The starting design is an antibody Fv that sits across a helix and the neighbouring loops of a PadR family DNA-binding transcriptional regulator from Garciella nitratireducens. All structures and binding effects described here are computed, and none has been measured experimentally.

Target sequence: MNITMSYYYKGERNRGNFLKVSTTSLVKLLILHLLNTRDYYGNQLIEIISDILDKKWEPSPGMIYPLLRDLENNGFIKGWWIEPDKKTKRYYKITDEGIEHFKVIKRNYKSILDDSLQMINNILNVVYK

Starting design: VH: QVQLQESGAEVMKPGASVKISCKATGYSFRISIMEWVKQRPGHGLEWIGEIFPSIRETYYNEKFKGKATFTADTSSNTAYMQLSSLTSEDSAVYYCARDNGVFAYWGQGTTLTVSS VL: DIELTQSPATLSVTPGDSVSLSCRASQSVSERLHWYQQKSHESPRLLIKYADELESGIPSRFSGSGSGTDFTLSINSVETEDFGMYFCQQNSAPGATFGGGTKLEIK

This is the structural model for those sequences.
Amino acid sequence: MNITMSYYYKGERNRGNFLKVSTTSLVKLLILHLLNTRDYYGNQLIEIISDILDKKWEPSPGMIYPLLRDLENNGFIKGWWIEPDKKTKRYYKITDEGIEHFKVIKRNYKSILDDSLQMINNILNVVYK
Amino acid sequence: QVQLQESGAEVMKPGASVKISCKATGYSFRISIMEWVKQRPGHGLEWIGEIFPSIRETYYNEKFKGKATFTADTSSNTAYMQLSSLTSEDSAVYYCARDNGVFAYWGQGTTLTVSS
Amino acid sequence: DIELTQSPATLSVTPGDSVSLSCRASQSVSERLHWYQQKSHESPRLLIKYADELESGIPSRFSGSGSGTDFTLSINSVETEDFGMYFCQQNSAPGATFGGGTKLEIK
């Protein structure tokens, strides 16, 4: 399944959600953005993403680690154990393939995010002003 | 405005210990990695290690294991480095730096002189 | 660990000259190579990030190039304020490595 198809589930996203991005897609975008700046391990990513969202929403370990595994299985990131014999901390690095993927999704998401923001602003202006 | 303010210069005797502080303002201290760097006179920059304050995760350059110890106090936004068993080789300027992928913000440096 | 070798160790120039400083990594660091300037009695100052991105507030006479193992910092028409030390730096988790530095001095 290509990225365009996984991004748009036929029929399901249109049934009650006029915002066209999933939480999962946004968290993957943030993960790739952060790993594009430096290597991190999972707990660091959780702390940073929570702070970016002003602690109003936090990714759980049960959400973040499957997303990291998915990105790694697709070849967009690469993980390694800082102490291989102990397997206590798994660090992640973005791959060249991941950098190219990030450029594509960053470009594709820009207009969708701008539209979503405008819709929210319109609702705020009508209801509260 | 991001600012890193280090503690003042220290003159110490061999065998003593010293604790250098780095107070951070203008950014989220809890989730930003703090780096420590050594510079001896006439020498280059040498990475000592780092701390992630909120989870107190540390990593040390192998050369400095047993020499340097990092802590952080998130209530005061202050990172600390303790240097133990001082020798003349520890005489240097010590910097803290915020790491968000690059070391764009540095403390002013703390000069440590170890002399008999 | 990754070693960074800077050359030359010292570069003596007259203001107005254009110069290039070299940094070679012992293994590929991709584009995660950064350049700093340090003047006497000052903290290091970030100039170039990710091999070729000019940091905000840095004069356009500074530029960076390279990827993998070979990197160059270029200064077009050196000004008197540019004299000092220049360091390259790579970072990978966990850790960072600095090059030994190049001293840019007046001829």

Binder residues carry H: or L: for the heavy or light chain, and target residues have no prefix. Numbering is sequential along each chain rather than by an antibody scheme.

The heavy chain surrounds R38, forming salt bridges through H:E35, H:E50 and H:D99 while H:I33 packs alongside. H:I31, H:F52 and H:I55 lie against the helix bearing E47, and H:E57 pairs with K89. The light chain meets the stretch from L35 to D39, mainly through L:R32, L:Y50 and L:A93. Each candidate is compared with the parent sequence, the best design up to that point.

## Candidate 1: L:S30→Q and L:R32→H

L:S30 grazes D96, while L:R32 hydrogen-bonds to the L35 backbone, lies against R38 and pairs with D39. The candidate is a poorer predicted binder. L:Q30 gains a hydrogen bond to D96, but L:H32 only brushes N36. Histidine, shorter and mostly neutral, probably cannot replace arginine's reach and charge.

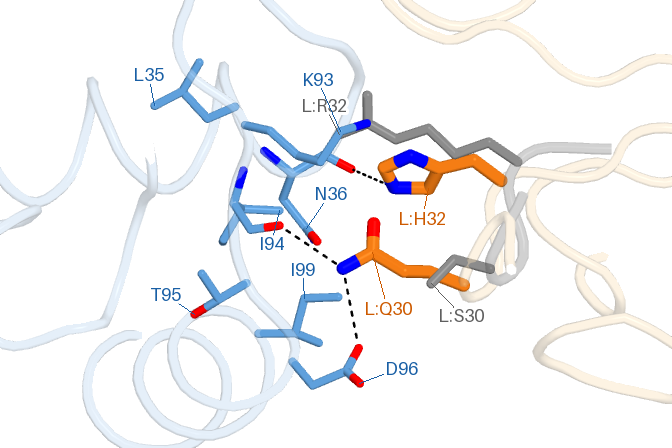
L:R32→H and L:S30→Q near L35, N36 and D96, with old side chains gray, new ones orange and target residues blue. Throughout, dashed lines are the polar contacts of just the one model drawn; a bond that most other predictions lack is treated as absent in the text.

## Candidate 2: H:Y59→L and L:R32→G

These mutations replace a ring resting on I82 and the arginine paired with D39. Predicted binding is weaker. H:L59 scarcely reaches I82, L:G32 makes no lasting contact, and H:I31 loses its packing against E47. Either smaller residue could contribute.

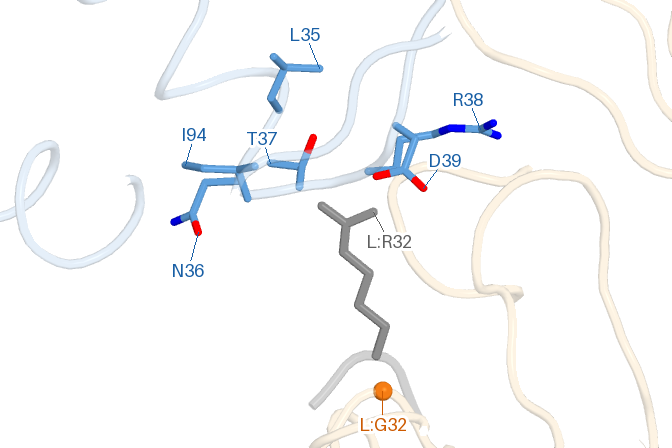
L:R32→G beside L35, R38 and D39.

## Candidate 3: H:I31→K and H:D99→G

H:I31 lies against E47, I48 and D51, and H:D99 pairs with R38. Changing both is predicted to impair binding severely. The complex cannot be modelled reliably, so contacts offer no explanation, although removing a charge partner of R38 is a plausible cost.

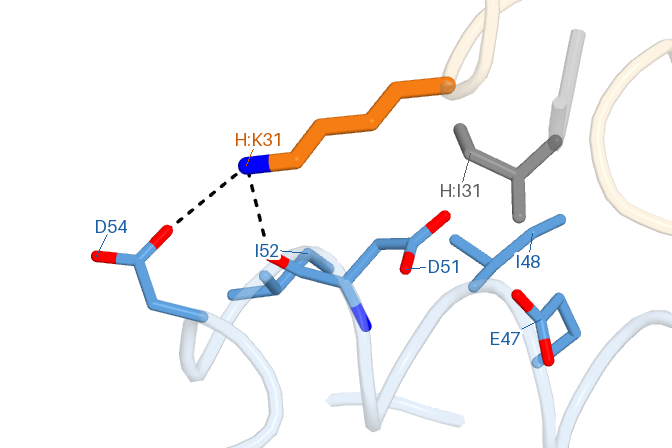
H:I31→K with E47, I48 and D51.

## Candidate 4: H:G101→P and L:P94→E

H:G101 skims T37 and R38, while L:P94 rests on I82. This candidate greatly underperforms in silico. Its placement is uncertain, but adding one proline and removing another may disturb the shapes of both CDR3 loops.

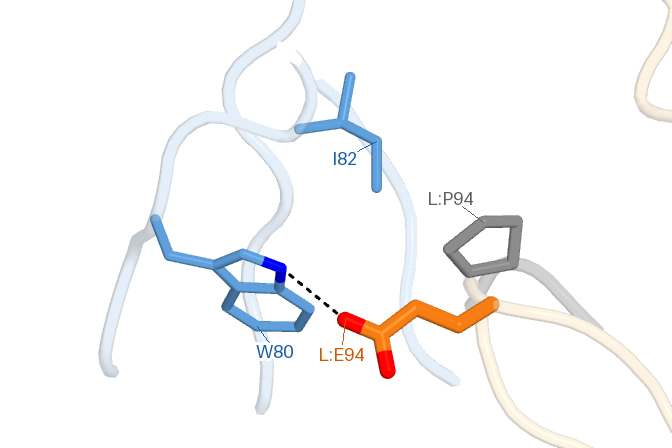
L:P94→E near W80 and I82.

## Candidate 5: H:E57→V and L:S92→L

H:E57 packs against Y41 and K89 and forms a salt bridge with the latter, while L:S92 lightly contacts D39. The result is a much poorer predicted binder. H:V57 retains only Y41, and L:L92 lies against K93. Neither nonpolar side chain can balance a lysine's charge, which may explain the decline.

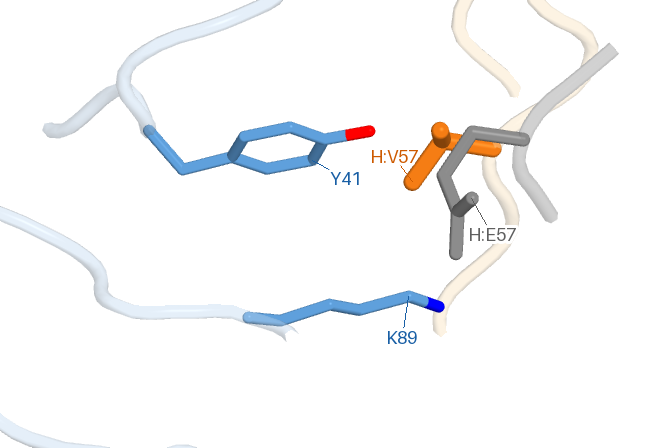
H:E57→V beside Y41 and K89.

## Candidate 6: H:E50→D and L:P94→K

In the parent sequence, H:E50 pairs with R38 and L:P94 contacts I82. Predicted binding is far weaker after the mutations, and no dependable bound arrangement emerges. Aspartate may be too short for R38, or the light-chain loop may need its proline.

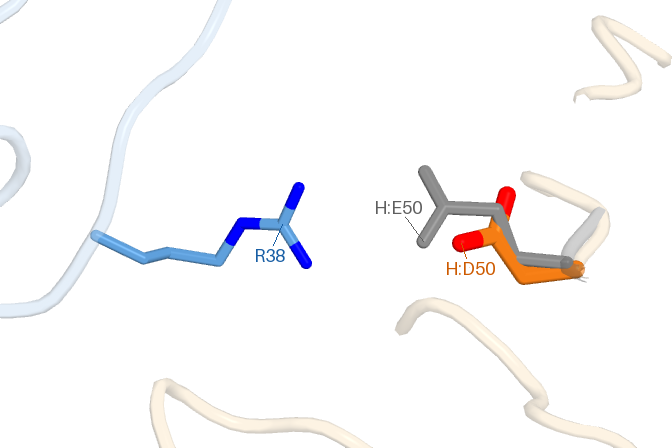
H:E50→D beside R38, with the variant laid onto the parent's pose.

## Candidate 7: H:D99→W and L:Y50→V

H:D99 forms a salt bridge with R38, and L:Y50 packs against T37 and hydrogen-bonds to its backbone. Their replacement is predicted to diminish binding sharply. H:W99 touches R38 without offsetting its charge, L:V50 has no persistent contact, and H:Y59 no longer packs against I82. Bulk appears a poor substitute for these polar interactions.

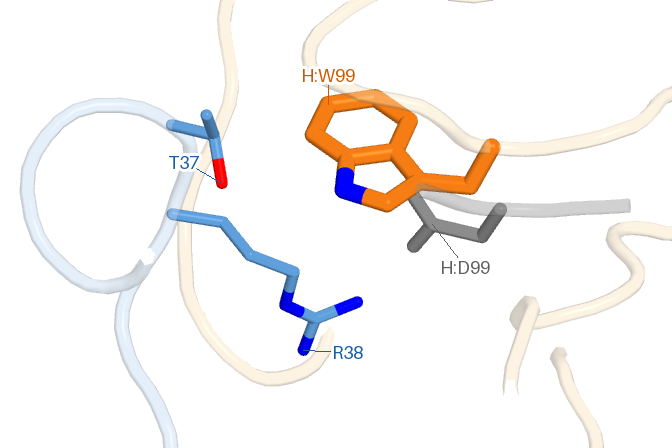
H:D99→W next to T37 and R38.

## Candidate 8: H:I31→T and L:S92→D

H:I31 offers only nonpolar contact to E47, I48 and D51, and L:S92 just reaches D39. The candidate is a better predicted binder and becomes the parent sequence. H:T31 preserves the packing and adds a hydrogen bond to D51. L:D92 engages K93 through a salt bridge and a backbone hydrogen bond, although H:Y59 loses its packing against I82. Both mutations give a charged target residue a polar partner, so either may supply the gain.

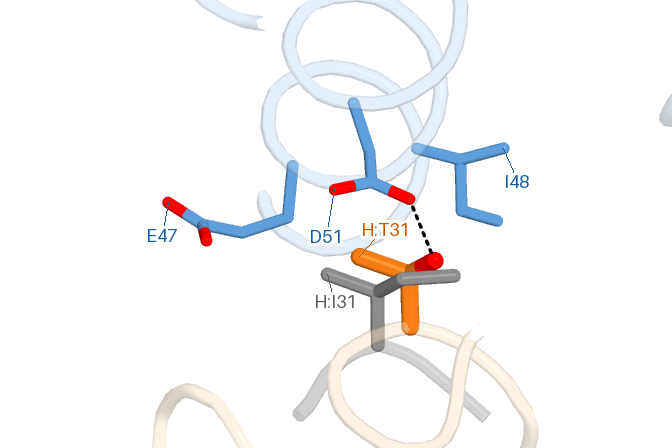
H:I31→T against E47, I48 and D51.

## Candidate 9: H:E57→L and H:T58→Q

In the new parent, H:E57 hydrogen-bonds to N43 and Q44 besides contacting Y41 and K89, while H:T58 has no stable target partner. The pair of mutations underperforms in silico. H:L57 packs against Y41, Q44 and K89, H:I55 gains contact with N43, and H:Q58 remains unengaged. As with valine earlier, packing seems unable to replace the carboxylate's bonds.

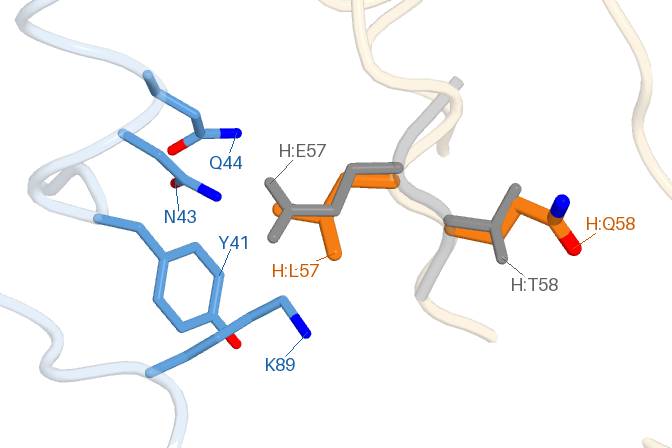
H:E57→L and H:T58→Q with Y41, N43, Q44 and K89.

## Candidate 10: H:F52→S and L:D92→Y

H:F52 covers Q44, E47 and I48, and L:D92 pairs with K93. The mutations are predicted to impair binding. H:S52 offers only a hydrogen bond to Q44, while L:Y92 keeps the backbone bond to K93 but trades the salt bridge for packing. The contacts of H:R30 with D51 and H:I33 with R38 also lapse, as does the H:E57 bond to Q44. Lost aromatic cover and lost charge pairing may both matter.

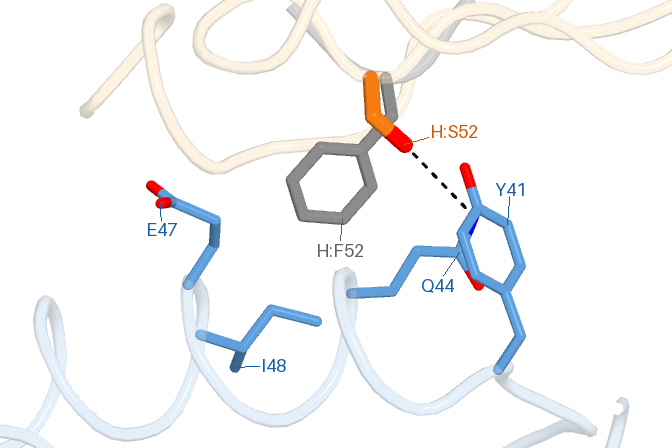
H:F52→S facing Q44, E47 and I48.

## Candidate 11: H:S54→R and H:T58→A

H:S54 hydrogen-bonds to E47, and H:T58 makes no sustained contact. Predicted binding is essentially unchanged, so the parent sequence stays. H:R54 forms a salt bridge with E47 as H:R30 loses its own, suggesting a mere exchange of partners. New packing by H:I33 on Y40 and H:Y59 on Y41 may likewise offset H:E57's lost interactions with Y41 and Q44.

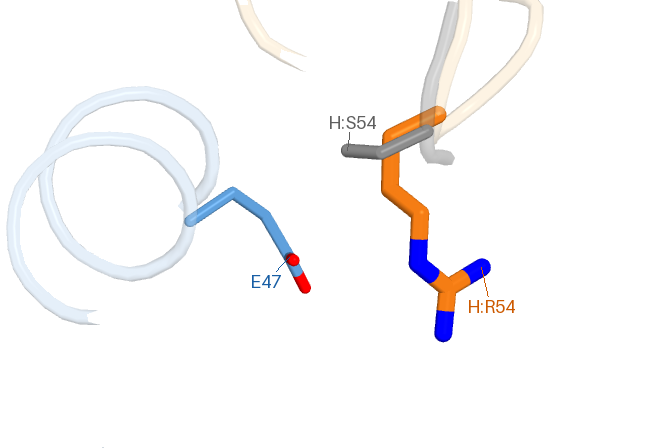
H:S54→R beside E47.

## Candidate 12: H:F52→K and H:N100→A

The H:F52 ring spans Q44, E47 and I48, whereas H:N100 only grazes T37. This candidate is a far poorer predicted binder, with no trustworthy bound structure. A flexible, charged lysine may fail to replace the ring's broad surface, though an effect of H:A100 cannot be excluded.

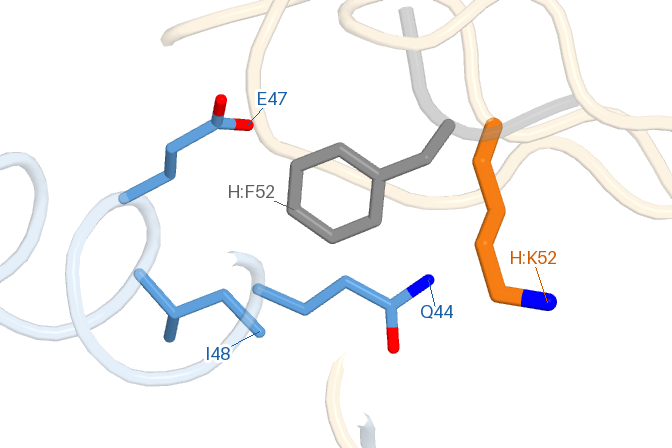
H:F52→K with Q44, E47 and I48.

## Candidate 13: H:I33→L and H:I55→L

H:I33 rests against R38 and H:I55 against E47. The mutations are predicted to boost binding, and both enter the parent sequence. H:L33 keeps its contact with R38, and H:L55 now covers N43 and Q44 as well as E47, although H:E57 stops packing against Y41. Leucine branches farther from the backbone and may fit these surfaces better, but neither mutation is tested alone.

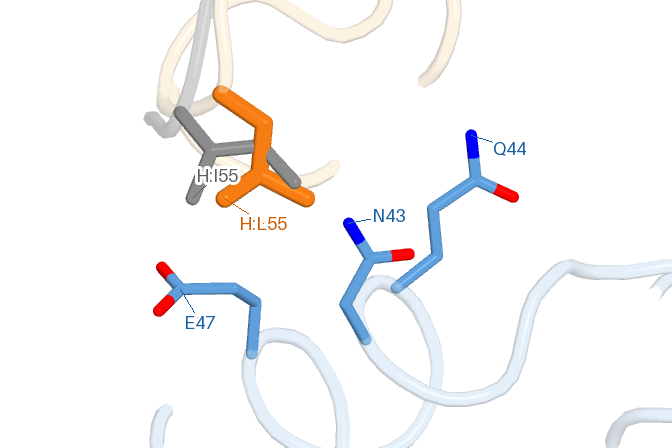
H:I55→L along N43, Q44 and E47.

## Candidate 14: L:R32→I and L:D92→S

L:R32 engages L35, R38 and D39 but lies near the like-charged K93, the partner of L:D92. Predicted binding becomes much weaker. Neither new residue holds a target contact, and H:E57 shifts its hydrogen bond from N43 to Y41. Any relief of repulsion is apparently outweighed by the lost light-chain interactions.

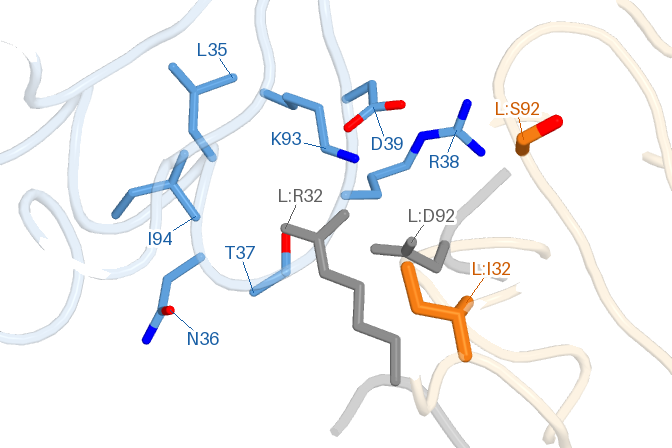
L:R32→I and L:D92→S near L35, R38, D39 and K93.

## Candidate 15: H:L33→D and H:E50→Y

Both original residues meet R38, H:L33 by packing and H:E50 by charge. The candidate underperforms in silico by a wide margin. H:D33 forms a salt bridge with R38, but H:Y50 hardly reaches it and H:E35 loses its bridge. H:E57 also gains Y41 while losing its N43 bond and K89 packing. The placement of acids around R38 therefore seems to matter, beyond their net charge.

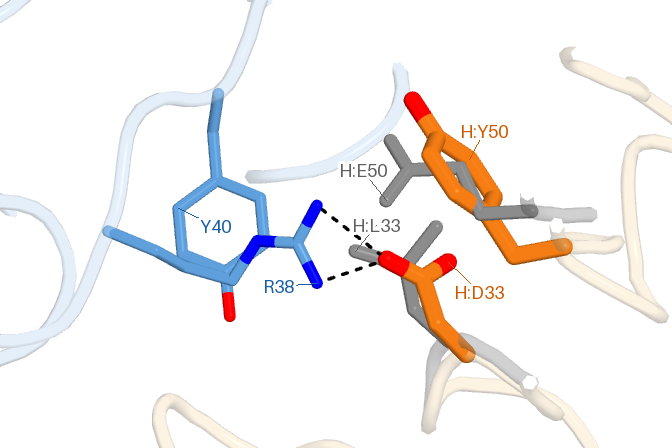
H:L33→D and H:E50→Y with R38 and Y40.

## The resulting interface

The best design is candidate 13, which carries H:I31→T, H:I33→L, H:I55→L and L:S92→D. It is a far better predicted binder than the start, with a confidently modelled interface.

Final design: VH: QVQLQESGAEVMKPGASVKISCKATGYSFRTSLMEWVKQRPGHGLEWIGEIFPSLRETYYNEKFKGKATFTADTSSNTAYMQLSSLTSEDSAVYYCARDNGVFAYWGQGTTLTVSS VL: DIELTQSPATLSVTPGDSVSLSCRASQSVSERLHWYQQKSHESPRLLIKYADELESGIPSRFSGSGSGTDFTLSINSVETEDFGMYFCQQNDAPGATFGGGTKLEIK

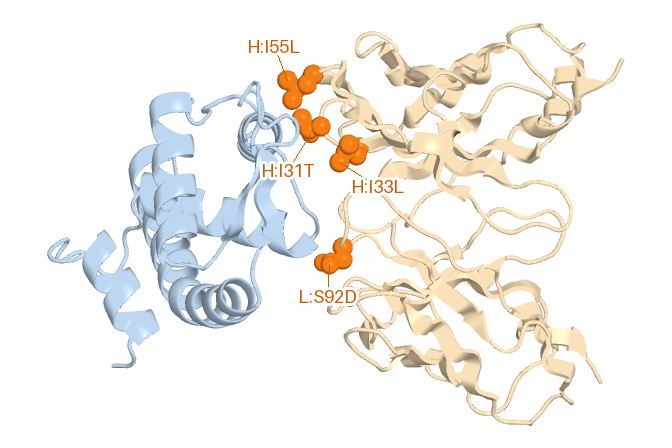
The whole final complex, with the target pale blue, the binder pale orange and side chains that differ from the start as orange spheres.

Because mutations come in pairs, preferences at single positions are inferences. The predictions favor an acidic pocket for R38, built from H:E35, H:E50 and H:D99 and flanked by nonpolar H:L33. Along the helix they favor aromatic H:F52, aliphatic H:L55 and a small polar residue, H:T31, that both packs and bonds to D51. Around this core they favor matched charges, with L:R32 at D39, L:D92 at K93 and H:E57 at K89, while L:Y50 holds T37.

They disfavor removing or relocating the acids around R38, replacing charged partners with nonpolar side chains, and giving up the ring at H:F52. The modelled results also argue for leaving H:G101 and L:P94 intact, possibly to preserve loop shape.